A helical minibinder against a Thermoleophilaceae nucleotidyltransferase

An aromatic phenylalanine, the very last residue of the target chain, marked one end of the site on this nucleotidyltransferase from a Thermoleophilaceae bacterium. The starting binder had 84 residues and met the target through three helices. All structures and binding effects here are model predictions, not experimental findings.

Target sequence: MAERWTEFRPQEILGNLVSHGVDFVVVGGLAAVFHGSARITQDLDICFSPAPANLEVLGASLIEMHARLYGIEEPVPFTPDARTLASTEILTLATDLGKLDLLRSPDGASSYAELREASILVSVGSFAVRVASSHHLIAMKRAAGRPKDLADIAELEAIEGLRGQF

Starting binder: SRMTAEELLKKAVAVFKELSEEDKSIFRKALEEIIKNFIKKVREYQDDNPGVSAEEFKEKVEELKREMHLKGLEAAEKLLAESQ

This is the structural model for those sequences.
Amino acid sequence: MAERWTEFRPQEILGNLVSHGVDFVVVGGLAAVFHGSARITQDLDICFSPAPANLEVLGASLIEMHARLYGIEEPVPFTPDARTLASTEILTLATDLGKLDLLRSPDGASSYAELREASILVSVGSFAVRVASSHHLIAMKRAAGRPKDLADIAELEAIEGLRGQF
Amino acid sequence: SRMTAEELLKKAVAVFKELSEEDKSIFRKALEEIIKNFIKKVREYQDDNPGVSAEEFKEKVEELKREMHLKGLEAAEKLLAESQ
């Protein structure tokens, strides 16, 4: 086995992205954890700004983390250039720090700008990251329509319904 | 007739507002456990009922939310009673 990945280090992935100045919003399972979910997640999902300058710094961050296509045993060239990042709807990557999914279009929001505007800023050690709102996370899970997402929706709705009441 | 989840929540909030700041802090910790138990029950129901319709699942979640808010009300009332 030439490639083996046994550890997921989400704080280090986020730190790398932030240090490069990448404009992104955390979505998916880790975003739910930031909202108080008790779930354990093994990958990081982000939506990212489509602005050309952002694609450049995102690409640089991915190169530094030695990003490669996830689940491919043989080396396949992967260059995270602006064209690839702009044209691919979903990229599932393996990095030195764990699995990273890049989502070009935010299902459940009309645009990245909408997602970012509604996002919350969450402290992660020495830096902060933007995390999708509970409303956008619920919308994304409803759009996916998977049976397992119904429990996640119930959890997020309960957390949101209690926010600010006590 | 039974109180709805929404009515139980409103009542729990009203009782919570009468608590001392110390008892509000204690209540918030109890609430964390109440929420965790609600989520555990939702996931157990889904695991035990893999073929359940979305409509039936939503009905069960509303019943479990009612139970959650009842537990919250009971916790707040216990703290208020102990303060007197």

The binder surrounded the target's Phe166 with nonpolar side chains and followed the target helix running from Pro147 to Gln165. Each variant was made from, and compared with, the working design, meaning the best so far. Below, mutated residues are always the binder's, and the partners they touch are the target's.

Q46N and M68Q changed Gln46, which hydrogen-bonded to the Pro147 backbone, and Met68, which grazed Ala158. The variant ranked lower and was dropped. In a shifted pose, Asn46 rested on Ala151 and Gln68 on Leu162. The shorter amide may have been unable to reach the backbone, and polar glutamine probably suited leucine poorly.

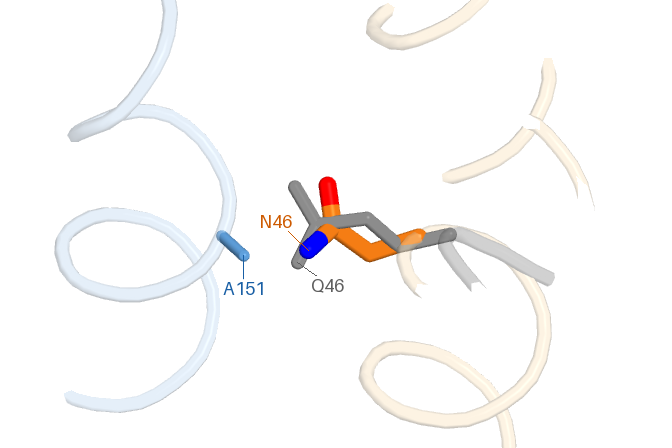
Q46N near target Ala151, with the old side chain gray, the new one orange and target residues blue. Dashes in these pictures mark polar contacts in a single prediction; the discussion ignores those that don't recur across predictions.

Q46F removed the same hydrogen bond, while F57Q replaced a ring lying on Leu150 and Ala151. This pair underperformed in silico and was not kept. Phe46 took up both of those partners, and Gln57 retained only Leu150. Moving the ring apparently did not make up for a lost bond and a polar group on a nonpolar patch.

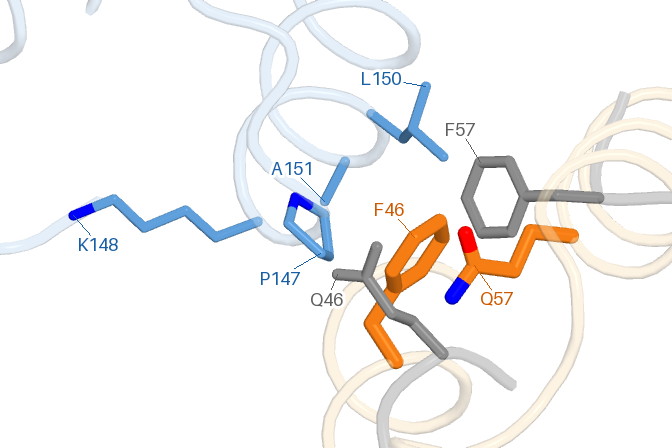
Q46F and F57Q with target Pro147, Lys148, Leu150 and Ala151.

R43P and F57H altered Arg43, which touched Ala151 and formed salt bridges with Asp152 and Glu155, along with Phe57 on the Leu150 patch. The combination was predicted to be severely damaging and was discarded. No reliable pose emerged. Proline removes the charge and disrupts helices, making it a likely cause, although histidine may have contributed.

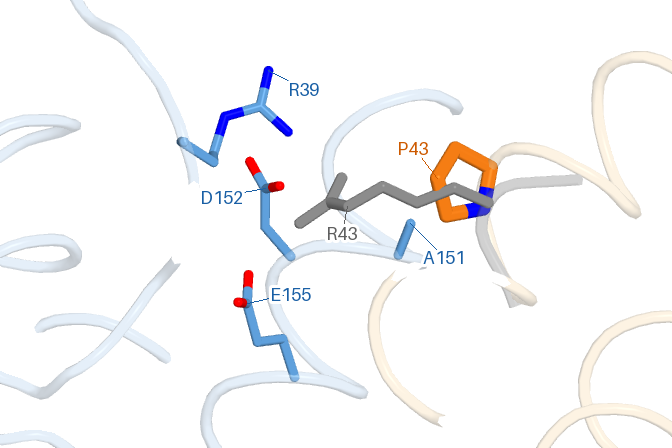
R43P overlaid on the earlier pose, with target Arg39, Ala151, Asp152 and Glu155.

L9I and I39A replaced Leu9, which lay against Phe166, and Ile39, against Glu155. The variant ranked higher and became the working design. Ile9 only brushed Gln165 and Ala39 still met Glu155, while binder Leu31 gained Leu162 and binder Lys36 reached the target's loop at Ala38. A smaller residue at 39 may have let helix 2 settle more comfortably.

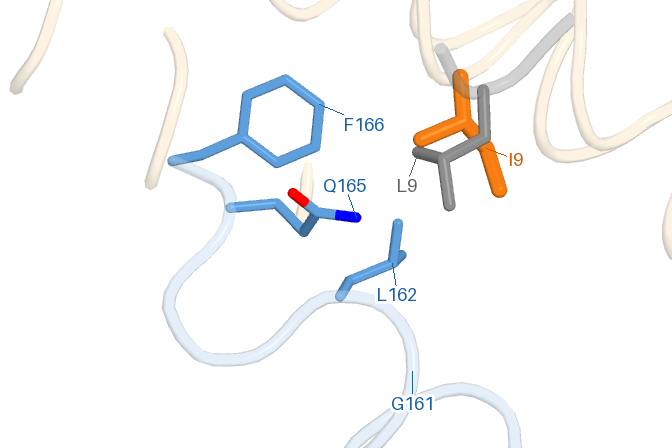
L9I with target Gly161, Leu162, Gln165 and Phe166.

V15I changed a valine with no steady partner, and K36N changed the lysine resting on Ala38. Together they were inferior by the score, so neither stayed. Both new residues lacked a lasting target contact, and binder Gln46 lost its backbone bond. Asparagine was perhaps too short to reach the loop.

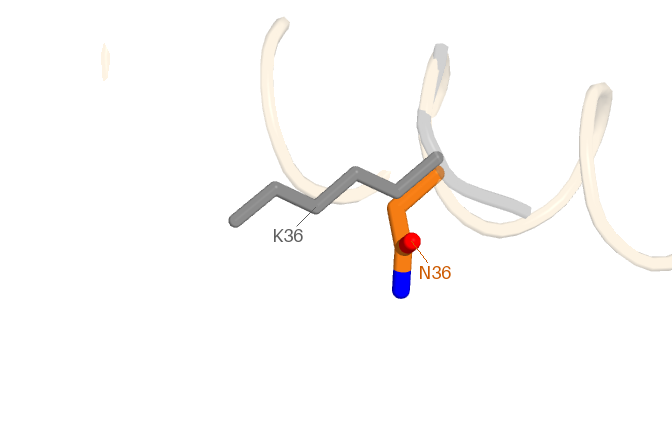
K36N, with no target residue near enough to draw.

V42I enlarged the valine on Ala151, and F57V shrank the phenylalanine, by then touching only Leu150. The pair was predicted to be beneficial and was carried forward. The binder shifted, placing Ile42 on Glu155 and Val57 on Ala151, and its Glu32 formed a salt bridge with Arg163. Redistributing nonpolar bulk may have improved the fit along the target helix.

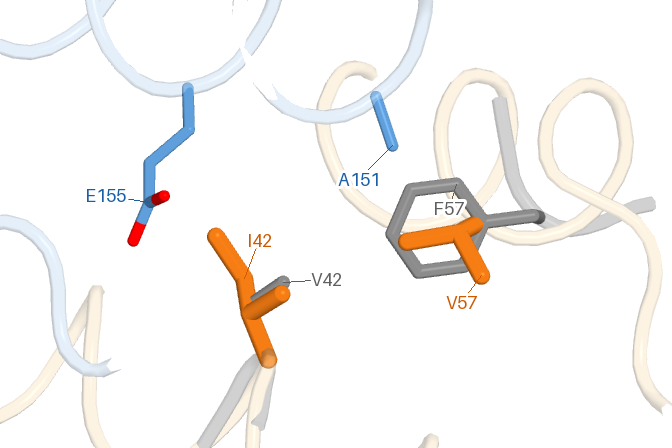
V42I and F57V with target Ala151 and Glu155.

F27L and A39K changed Phe27, a partner of Phe166, and Ala39, which now sat against Ser37 and Ala38. This variant ranked far lower and was set aside. Leu27 still touched Phe166, while Lys39 pressed on Gly36 and Ile159, close to the target's positive Arg163. Charge repulsion and the loss of aromatic packing were both plausible costs.

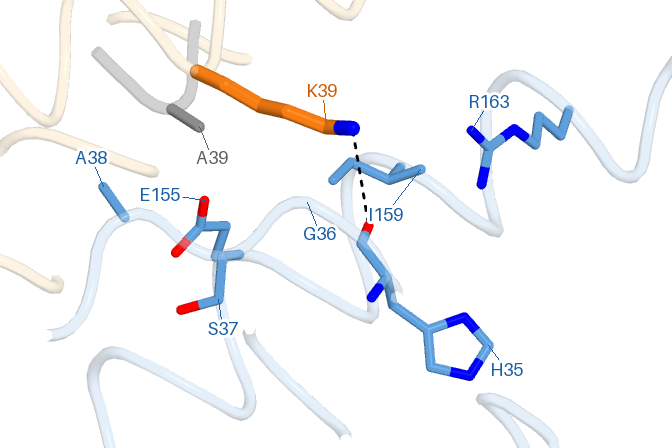
A39K with target Gly36, Ser37, Ala38, Ile159 and Arg163 among its neighbors.

L31M replaced the leucine spanning Leu162 and Phe166, and K65V the lysine lying on Ala158. The prediction was strongly deleterious, and both were rejected. Met31 kept its partners and added Arg163, but Val65 scarcely reached Ala158, and binder Ile9 and Ile42 lost contacts. Valine's short reach and weak helix preference may have mattered, as may methionine's flexibility.

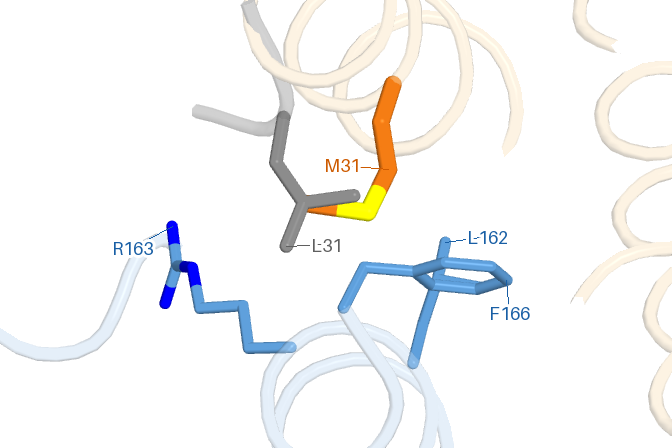
L31M with target Leu162, Arg163 and Phe166.

A39W and A54R enlarged two alanines, one against Ser37 and Ala38, the other against Lys148. The working design outperformed this variant in silico and was retained. Trp39 touched the target's Arg39, Ala151 and Glu155 and hydrogen-bonded to Asp152, while Arg54 met Leu150. The pose moved and the Arg163 salt bridge disappeared, suggesting that the added bulk displaced useful contacts.

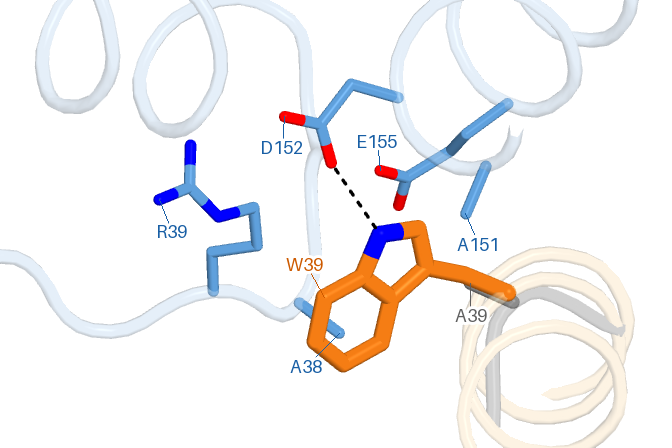
A39W with target Ala38, Arg39, Ala151, Asp152 and Glu155.

A12I and I42P changed Ala12, next to Phe166, and Ile42, on Glu155. They proved far inferior by the score and were abandoned. Ile12 stayed on Phe166 and Pro42 met Ala151, but binder Phe38 lost Ala158 and Ile159. Proline probably distorted helix 2, though crowding by Ile12 could not be excluded.

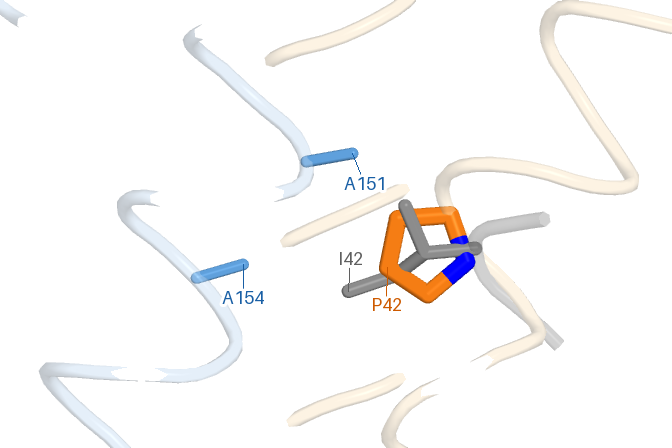
I42P with target Ala151 and Ala154.

A54E and E55A replaced the alanine on Lys148 and the binder glutamate on Leu150. A lower ranking left the working design unchanged. Glu54 only skimmed Leu150, and Ala55 had no stable partner. Thinner coverage of this leucine may have outweighed the salt bridges that binder Arg43 regained with Asp152 and Glu155.

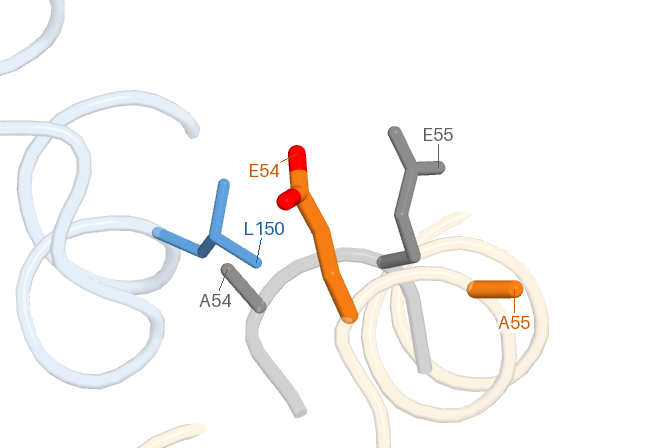
A54E and E55A with target Leu150.

E32M removed the salt bridge to Arg163, and Q46V replaced a glutamine that no longer held a steady contact. The pair was predicted to be advantageous and joined the working design. With the binder repositioned, Met32 lay across Gly36, Ile159 and Leu162, and Val46 touched Pro147. Covering these largely nonpolar surfaces seemed to be worth more than the charge pair.

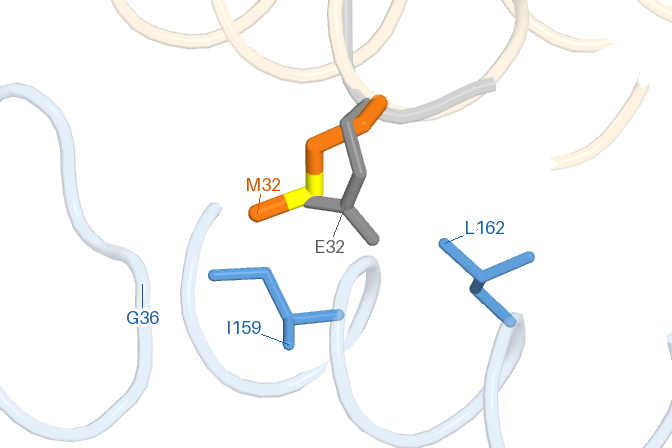
E32M with target Gly36, Ile159 and Leu162.

K36H changed the lysine that was back on Ala38, and A54F an alanine only just reaching Gly145 and Leu150. The variant outperformed the working design in silico and replaced it. His36 kept Ala38 and hydrogen-bonded to the target's Gly36 backbone, while Phe54 settled onto Gly145 and Leu150. Either the polar anchor or the fuller packing could have helped.

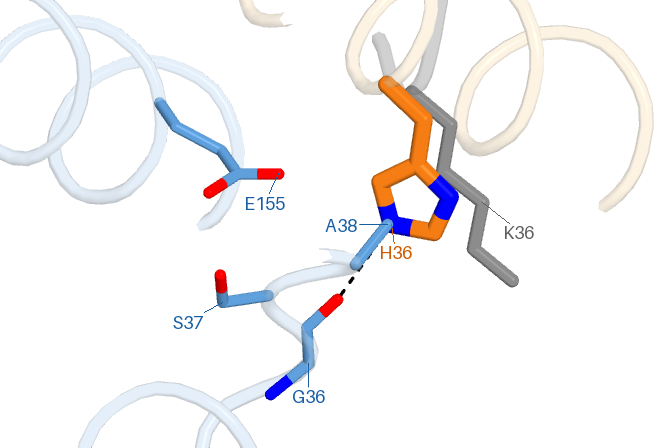
K36H with target Gly36, Ser37, Ala38 and Glu155.

F54K and K58L replaced the ring on Gly145 and Leu150 and a lysine also touching Leu150. Their joint effect was predicted to be neutral, and they were not adopted. Lys54 kept both partners and hydrogen-bonded to the Gly145 backbone, while Leu58 stayed on Leu150. A ring thus seemed dispensable, at least with leucine nearby.

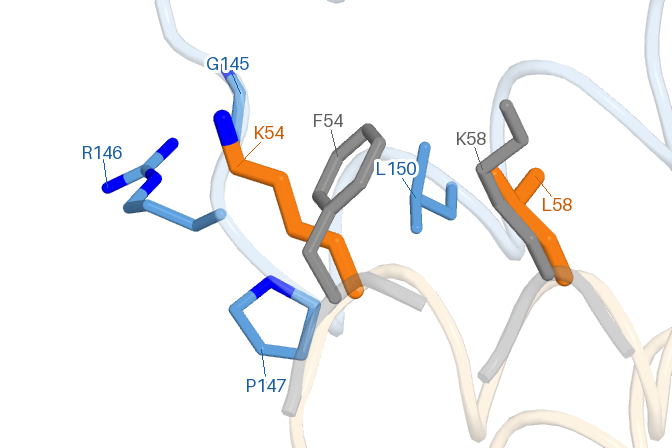
F54K and K58L with target Gly145, Arg146, Pro147 and Leu150.

H36E and R43K altered the histidine bonded to Gly36 and the arginine that touched the target's Arg39 and bridged to Asp152 and Glu155. The variant ranked much lower and was dropped. Glu36 retained only Ala38, and Lys43 met only Ala151. Glutamate normally cannot donate a hydrogen bond, and lysine lacks arginine's broad charged head, which could explain why both polar anchors vanished.

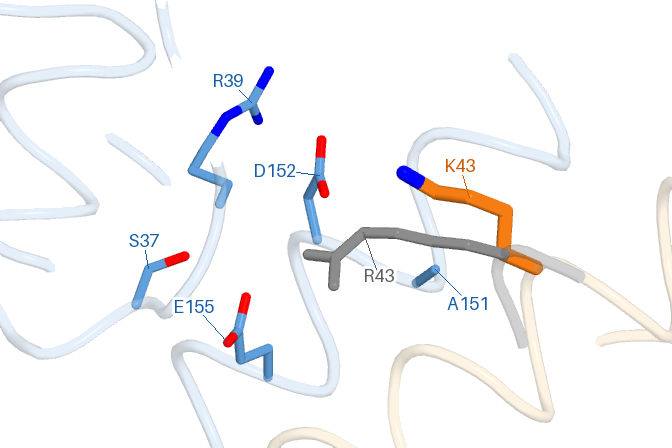
R43K with target Ser37, Arg39, Ala151, Asp152 and Glu155.

F16R replaced a ring packed against Phe166, and H36K restored lysine where histidine held Gly36 and Ala38. The pair was predicted to be deleterious and was not kept. Arg16 touched Phe166 and bonded to the Gln165 backbone, but binder Ala12, Val13 and Arg28 lost their hold on Phe166. Lys36 kept Ala38 without the hydrogen bond. Both the disturbed pocket and the missing bond probably counted.

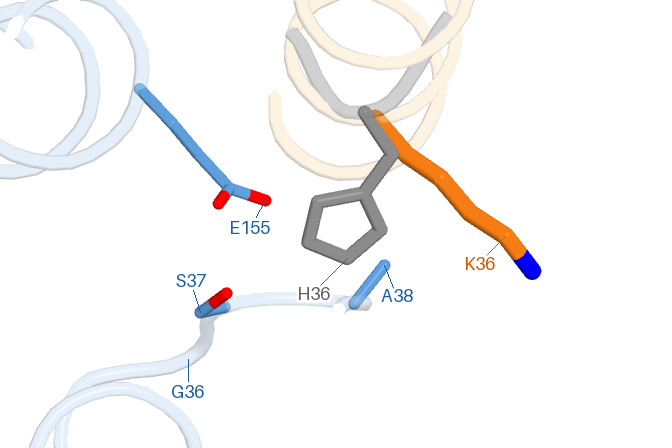
H36K with target Gly36, Ser37, Ala38 and Glu155.

The best design carried L9I, E32M, K36H, I39A, V42I, Q46V, A54F and F57V. It ranked far higher than the start, with a confidently predicted interface.

Final binder: SRMTAEELIKKAVAVFKELSEEDKSIFRKALMEIIHNFAKKIREYVDDNPGVSFEEVKEKVEELKREMHLKGLEAAEKLLAESQ

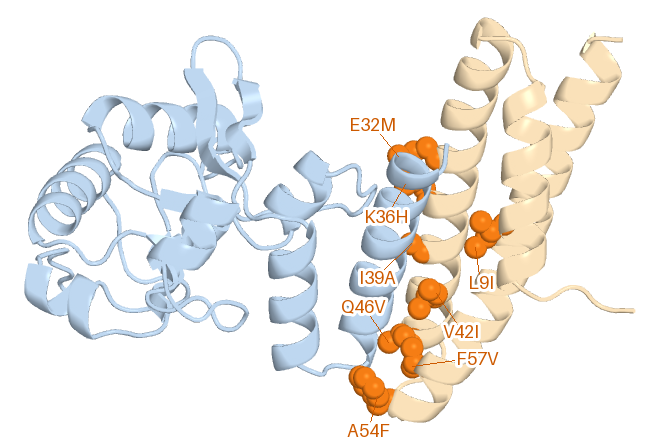
The final complex, with the target pale blue, the binder pale orange and mutated side chains as orange spheres.

Because mutations came in pairs, individual preferences remained inferences. The predictions favored enclosing the target's Phe166 with binder Ala12, Val13, Phe16, Phe27 and Leu31, with Arg28 bonding to its backbone. Along the target helix they favored nonpolar side chains: Met32 and Ile35 on Ile159 and Leu162, Met68 on Ala158, Phe38 on Ala154, Ile42 on Ala151, Val46 by Lys148, and Phe54 and Val57 on Leu150. The preferred polar anchors were binder His36, bonded to the target's Gly36, and Arg43, paired with Asp152 and Glu155, with a small residue at binder position 39 between them.

The variants disfavored in prediction suggested avoiding proline in helix 2, bulk or positive charge at 39, polar residues at 57, charge in the Phe166 pocket, and replacements at 36 or 43 that give up those anchors.